Designing a minibinder against a Bacillus YopX domain protein

A loop phenylalanine, with tryptophan, tyrosine and histidine rings nearby, marks the binding site on the target, a YopX protein domain-containing protein from Bacillus. The sequence shown may be one domain of it.

Target: MRDKNGNTVELGNTIRFDEDHFGVGRERTVVTRFDGELGFEAYPNKSKEVIGLKHWQDEFEIVS

Starting binder: SRRRRRIIMYINTIEVLLKQAKKVKDKEEKKEELEVVEKNLEKLEKEVEEAPKDDEEFLKIAKEIMYQLIQTFLELRRQNA

A model of the two together, with the target as the first chain:
């Protein structure tokens, strides 16, 4: 898994999406889904639902 | 392809957004959630419109899903009016 700059995404990274897809901010912490894939929480602090990153490959960058 | 990934991304995003909108009780808060849904639907519509015609079977399925999402959105907005 790579961000839009070609950097490898790792568990615990902070990523920033190009757009505020969910209306609650562009930054997320990379976490593990139940299937072992990397993902992010759709609504941090509201829901534990985790969305996979595989369809967002060119839409975010690692910021830390 | 990147376009396929973006279309699937918007579909998944809209499904999550609609699920959240159904849970919201406050009328004004639900209105705000539905505005985020509408923005994502507009982007999904654009991606499907701009897609190359050579991916016909995928686009047929994507359009059917998009239409269903639009109908769900319109019904929730009507109920919240």
């Amino acid at each position: 898994m790579r961000d839009k700059n070609g950097n490898t995404v790792e568990l615990g990274n902070t990523i920033r999406f190009d757009e505020d897809h969910f209306g609650v901010g562009r930054e997320r912490t990379v976490v593990t889904r139940f299937d072992g894939e990397l993902g992010f929480e759709a609504y941090p602090n509201k829901s534990k639902e985790v969305i996979g990153l595989k369809h967002w490959q060119d839409e975010f960058e690692i910021v830390s | 392809s990147r376009r396929r990934r973006r279309i699937i991304m918007y579909i998944n995003t809209i499904e999550v957004l609609l699920k959240q909108a159904k849970k919201v009780k406050d009328k004004e808060e639900k209105k705000e959630e539905l505005e985020v849904v509408e923005k994502n639907l507009e982007k999904l519509e654009k991606e499907v419109e701009e897609a190359p015609k050579d991916d016909e079977e995928f686009l047929k399925i994507a359009k059917e899903i998009m239409y269903q999402l639009i109908q769900t959105f319109l019904e929730l907005r009507r109920q919240n009016a």

In this 81-residue binder, helix 1 runs from target D58 and E59 past H55 and W56 to F22 and Y43, while helix 2 reaches target E19, H21 and F22. Nothing here is measured in a laboratory: every structure and outcome is computed. Each trial mutates the best design so far, called the reference, and its mutations are carried forward only where stated.

Problem 1. Is R2Y+R6F predicted to sacrifice binding strength?

Solution. Yes, a great deal. In the reference, these arginines at the start of helix 1 form salt bridges, R2 with target D58 and R6 with target E59. The variant cannot be placed reliably on the target. Uncharged rings probably suit this acidic patch poorly, though neither mutation is tested alone.

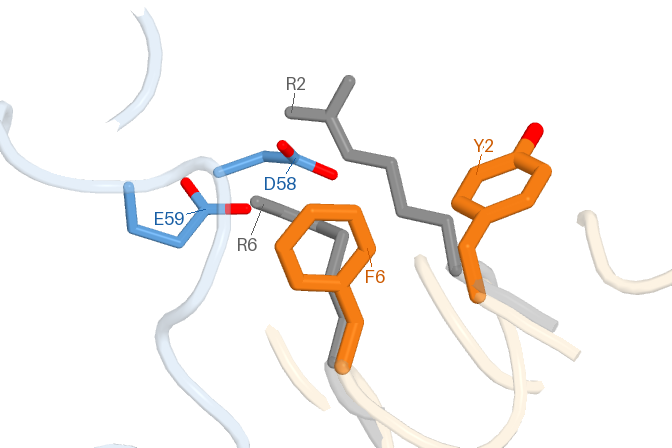
R2Y+R6F overlaid on the reference pose near target D58 and E59, with old side chains gray, new ones orange and target residues blue. Throughout, dashed lines are the polar contacts of just the one model drawn; the description keeps to bonds found in a majority of the models.

Problem 2. Which word fits the predicted binding of N12Q: stronger or weaker?

Solution. Neither; it is about equal. N12 on helix 1 only grazes target H55, whereas the longer glutamine reaches target I51 and hydrogen-bonds to W56. Binder V16 also gains contact with target Y43. The added contacts bring no clear benefit, and N12 stays.

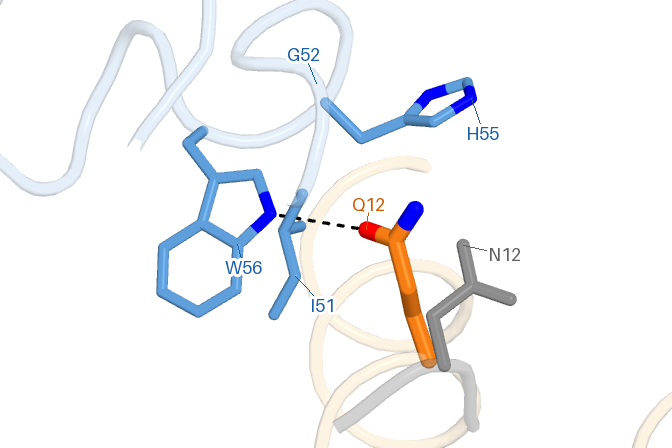
N12Q beside target I51, H55 and W56.

Problem 3. What is the expected binding outcome of L17F relative to the reference?

Solution. It is likely to be greatly impaired. L17 on helix 1 rests against target F22, and with phenylalanine there no dependable binding arrangement emerges. The rigid ring may not fit where leucine does.

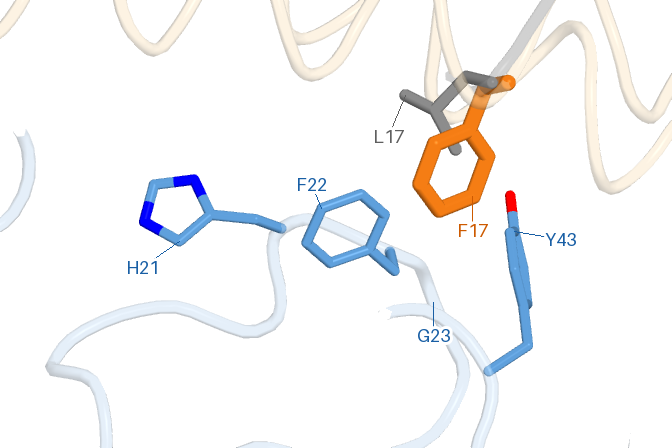
L17F overlaid on the reference pose near target F22 and Y43.

Problem 4. Is the K43Y variant expected to bind the target worse?

Solution. Yes, worse. Binder K43 on helix 2 lies against target E19 and forms a salt bridge with it, while the tyrosine finds no lasting contact. Losing the charge pair is the likely cost.

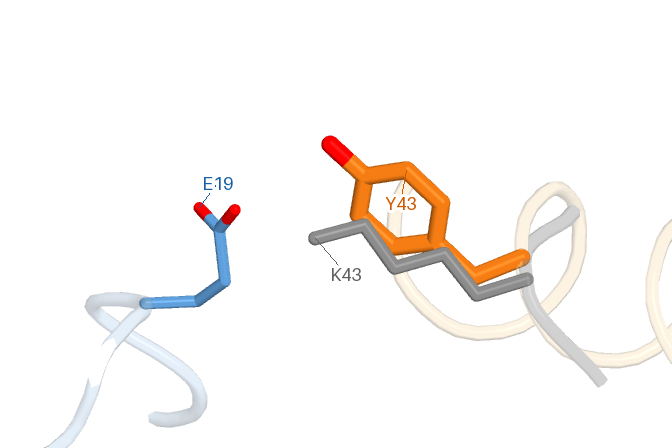
Binder K43Y beside target E19.

Problem 5. If R5W+V16E were built, would it be expected to bind better than the reference?

Solution. Probably not; it would fall far short. On helix 1, R5 touches target H55 and pairs with D58, while V16 sits against target F22 and I51. The variant has no trustworthy placement. Losing a salt bridge, pushing a charge into a hydrophobic patch, or both could be responsible.

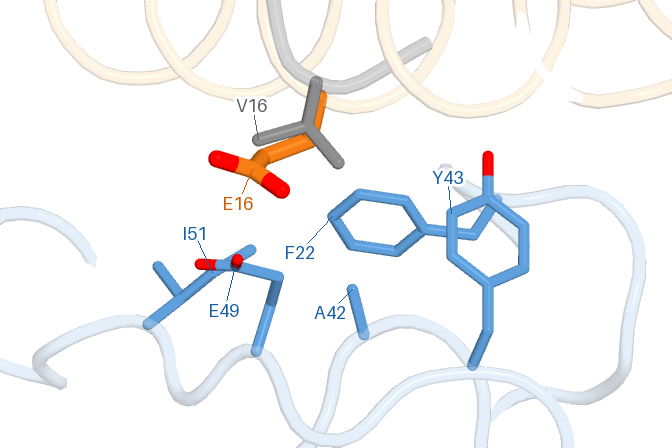
V16E near target F22, Y43 and I51.

Problem 6. Does T13H give up binding strength in the prediction?

Solution. Yes, heavily. The small T13 on helix 1 tucks against target F22, and the histidine variant settles into no convincing complex. Space here is probably too tight for a ring.

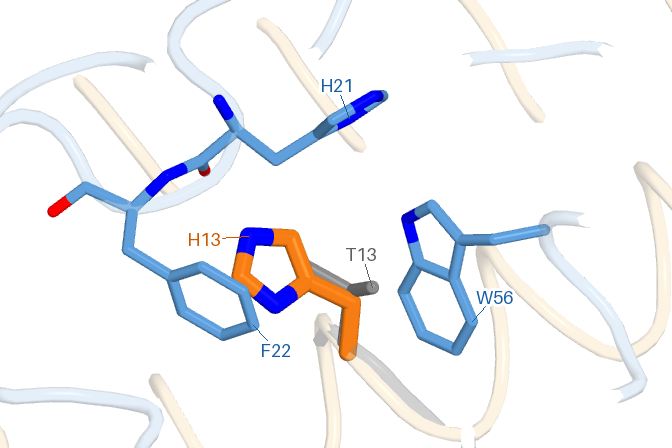
T13H overlaid on the reference pose near target H21, F22 and W56.

Problem 7. Is the modelled binding of R5L stronger or weaker?

Solution. Weaker. Arginine lies along target H55 and bridges to D58, whereas leucine only brushes H55 and cannot pair with an acid. This position seems to need reach and positive charge.

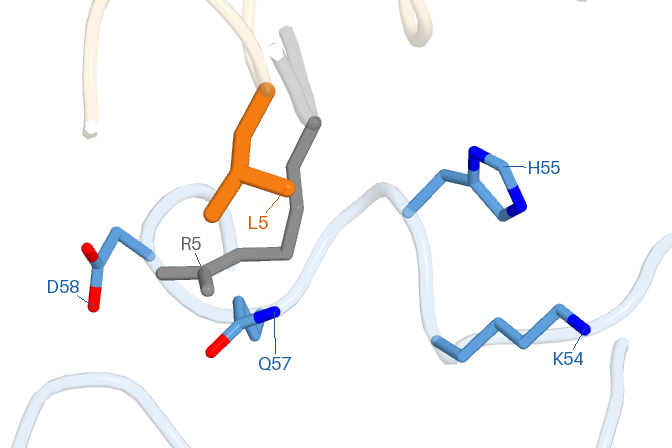
R5L beside target H55 and D58.

Problem 8. How is M9K+N40H expected to bind relative to the reference?

Solution. Likely better, and it becomes the reference. On helix 1, M9 touches target H21, W56 and E59; lysine trades H21 for H55 and adds a salt bridge to E59. On helix 2, N40 hydrogen-bonds to the backbone of target H21, while histidine leans on F22 instead.

The binder also shifts. T13 now touches and hydrogen-bonds to target W56, and L17 meets target Y43. Meanwhile R6 loses its bridge to target E59, V16 leaves target F22, and V36 leaves target G23. Lysine plausibly fits because its carbon chain can lie on rings while its tip reaches an acid, but the gain belongs to the pair of mutations.

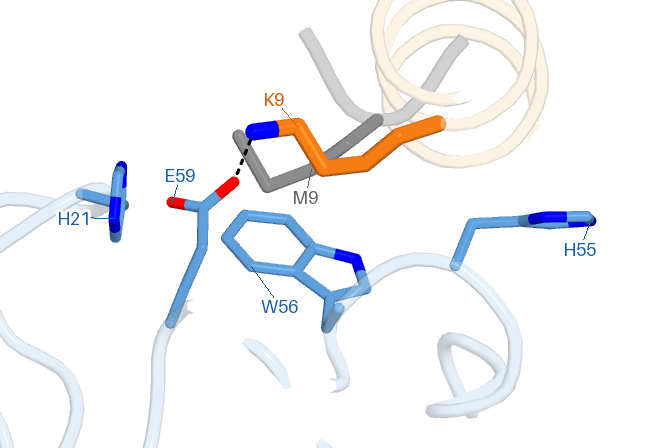
M9K among target H21, H55, W56 and E59.

Problem 9. Is E33M predicted to bind worse?

Solution. Yes, far worse. E33 on helix 2 contacts target Y43 and forms a salt bridge with K46. Methionine keeps the ring contact but loses the bridge, and binder T13 loses its hydrogen bond to target W56. The charge pair may help hold this pose.

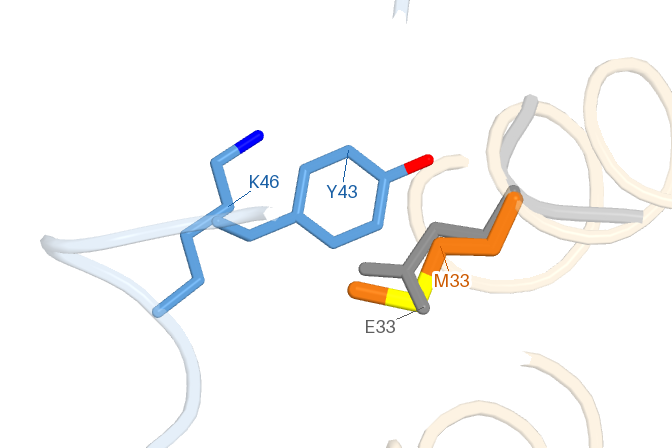
E33M beside target Y43 and K46.

Problem 10. Once built, would K9E+N12D be expected to outdo the reference at binding?

Solution. Probably not; it would trail badly. K9 pairs with target E59, and N12 lightly touches target H55. With acids at both positions, the complex cannot be modelled with confidence. Repulsion from target E59 is a reasonable inference, though the two effects are not separated.

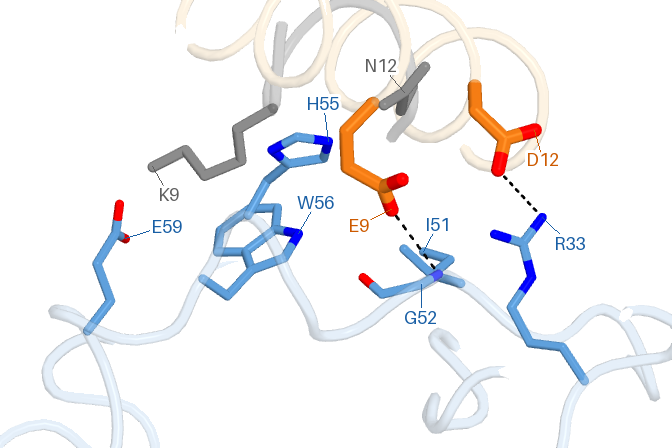
K9E+N12D near target H55, W56 and E59.

Problem 11. Does K9M+L17Y sacrifice predicted binding strength?

Solution. Yes, severely. Methionine cannot keep the K9 salt bridge to target E59, and tyrosine replaces a leucine nestled against target F22 and Y43. No reliable pose results. Since the starting design accommodates M9 and L17F alone fares very badly, the ring at position 17 is a suspect, though an unproven one.

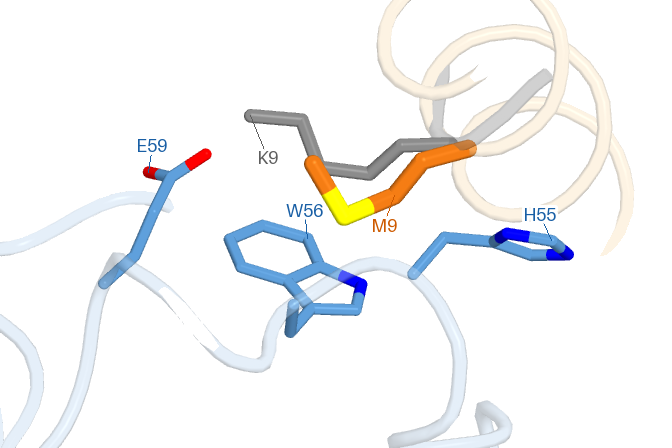
K9M overlaid on the reference pose near target H55, W56 and E59.

Problem 12. Stronger or weaker: which describes the computed binding of I8L?

Solution. Stronger, and this variant becomes the reference. Both side chains rest on target H55 from helix 1. Elsewhere, binder T13 loses its hydrogen bond to target W56, and L17 parts from target Y43. These contacts do not explain the gain; leucine may simply favor a helix more than isoleucine does.

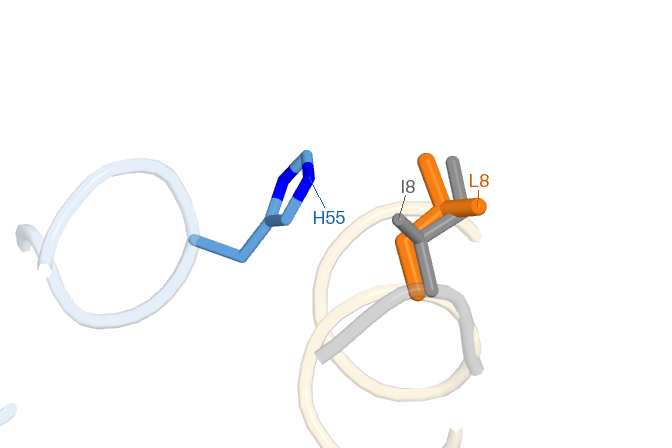
I8L beside target H55.

Problem 13. What binding outcome is expected for Q20H against the reference?

Solution. Binding is likely impaired. Q20 on helix 1 contacts target Y43, S47 and E49 and hydrogen-bonds to S47. Histidine keeps all but the Y43 contact, which binder L17 picks up. The flexible amide may fit this loop better than a ring.

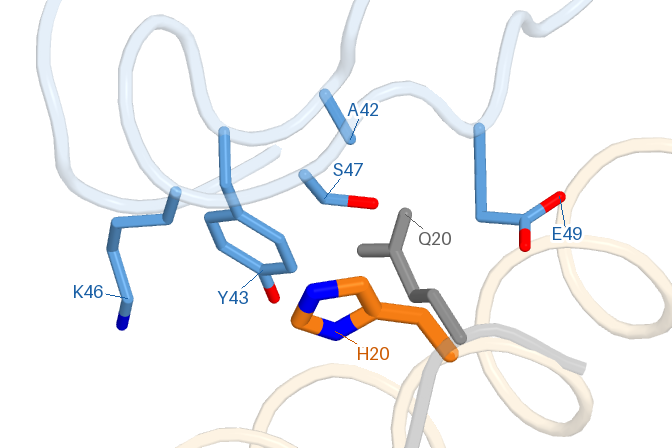
Q20H beside target Y43, S47 and E49.

Problem 14. Does the prediction have K9R binding worse?

Solution. Yes, worse. Like lysine, arginine touches target H55, W56 and E59 and pairs with E59. However, binder R5 loses its own bridge to that acid and its hydrogen bond to the backbone of target H55. The bulkier charged group may crowd out its neighbor.

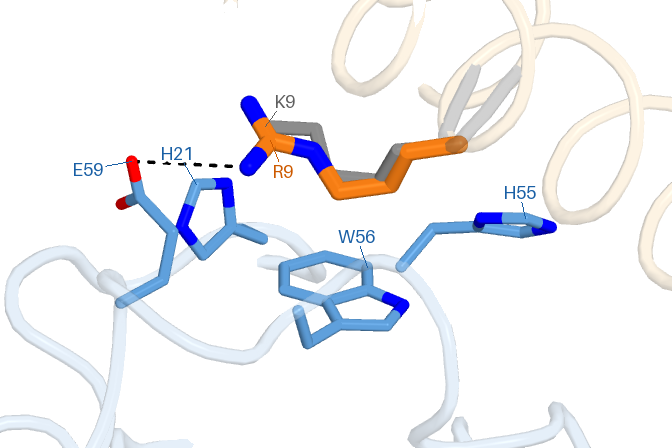
K9R among target H55, W56 and E59.

Problem 15. Assuming Q20H+D55L were made, would its predicted binding beat the reference?

Solution. Probably not; it would fall short. H20 retains the glutamine's contacts with target Y43, S47 and E49, and binder L17 gains target Y43. Binder position 55, in a loop, has no stable target contact as either residue. The contacts leave the loss unexplained, but it resembles that of Q20H alone.

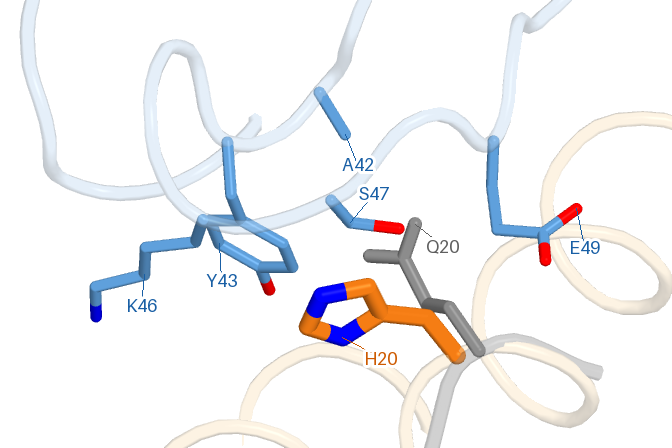
Q20H near target Y43, K46, S47 and E49.

Problem 16. Is Q20H+L74E computed to cost binding strength?

Solution. Yes, strength is lost. Binder position 74 on helix 3 makes no persistent target contact before or after. H20 again keeps the glutamine's partners, and L17 again reaches target Y43. Histidine is the common factor in these losses, so a missing contact between position 20 and target Y43 cannot be the general cause.

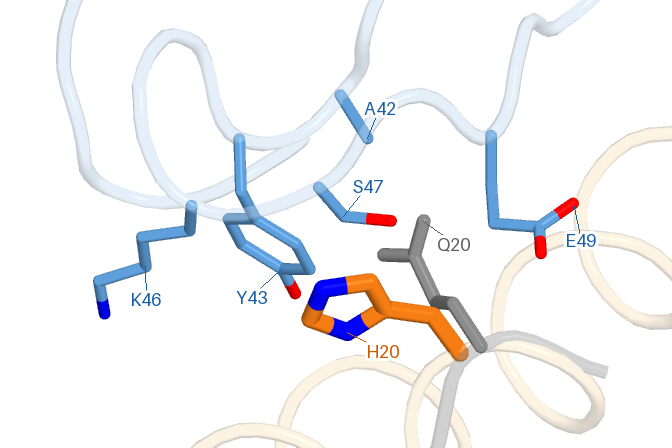
Q20H with target A42, Y43, S47 and E49.

Problem 17. Should R5S+L17K be predicted to bind more strongly or more weakly?

Solution. Far more weakly. R5 holds target H55 and E59, L17 covers target F22, and the variant finds no credible binding position. Serine is probably too short to replace arginine, and lysine brings charge to a hydrophobic contact; either could contribute.

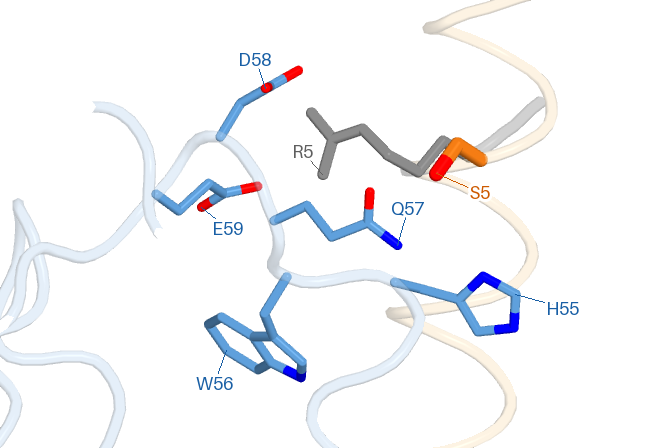
R5S overlaid on the reference pose near target H55, D58 and E59.

Problem 18. Where is the binding of L8Q expected to stand relative to the reference?

Solution. Likely below it. Glutamine still touches target H55, and binder L17 gains target Y43, but R5 loses its hydrogen bond to the target H55 backbone and its bridge to E59. A nonpolar side chain at position 8 may help seat that arginine.

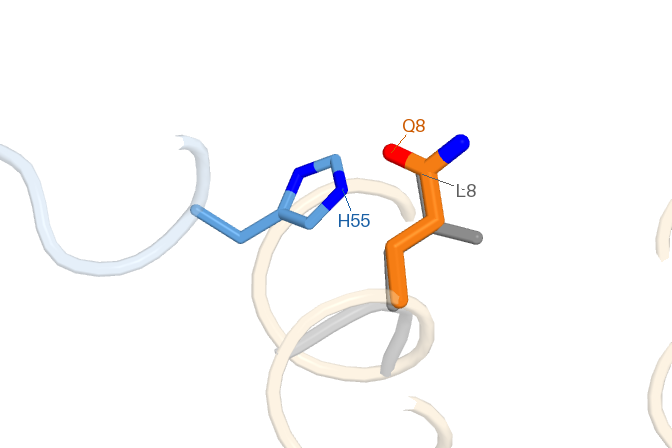
L8Q beside target H55.

The best design overall carries I8L+M9K+N40H. It is predicted to bind far better than the start, and its interface is modelled with confidence.

Final binder: SRRRRRILKYINTIEVLLKQAKKVKDKEEKKEELEVVEKHLEKLEKEVEEAPKDDEEFLKIAKEIMYQLIQTFLELRRQNA

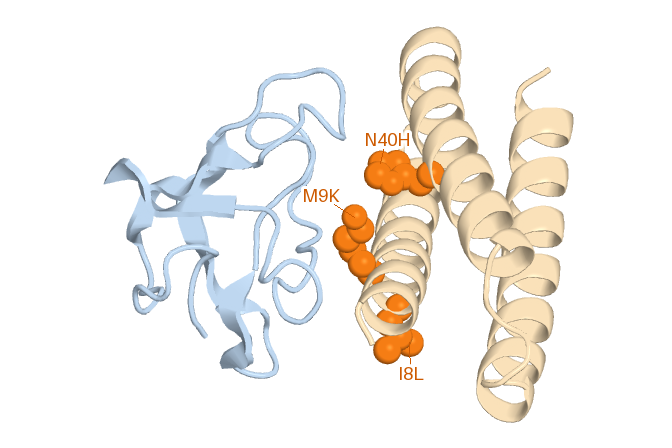
The final complex, with the target pale blue, the binder pale orange and the side chains of I8L+M9K+N40H as orange spheres.

The predictions favor a binder whose first helix brings positive charge to the target's H55 to E59 loop. Arginine at position 5 and lysine at 9 both pair with target E59, and leucine at 8 is preferred over isoleucine or glutamine against target H55. Further along, they favor modest, uncharged side chains: T13 and L17 against target F22, and V16 against target I51. Glutamine at 20 hydrogen-bonds to target S47, while binder K19 and K23, both untested, pair with target E49.

On helix 2, the favored design has K43 paired with target E19, H40 now hydrogen-bonded to the backbone of target H21, and glutamate at 33 against target Y43, with binder E29 supplying the final bridge to target K46. The predictions argue against rings at binder positions 13, 17 and 20, against removing the charges at 5, 33 and 43, and against arginine at 9. Acids at 9, 12 and 16 and lysine at 17 also look risky, although that evidence comes only from paired mutations.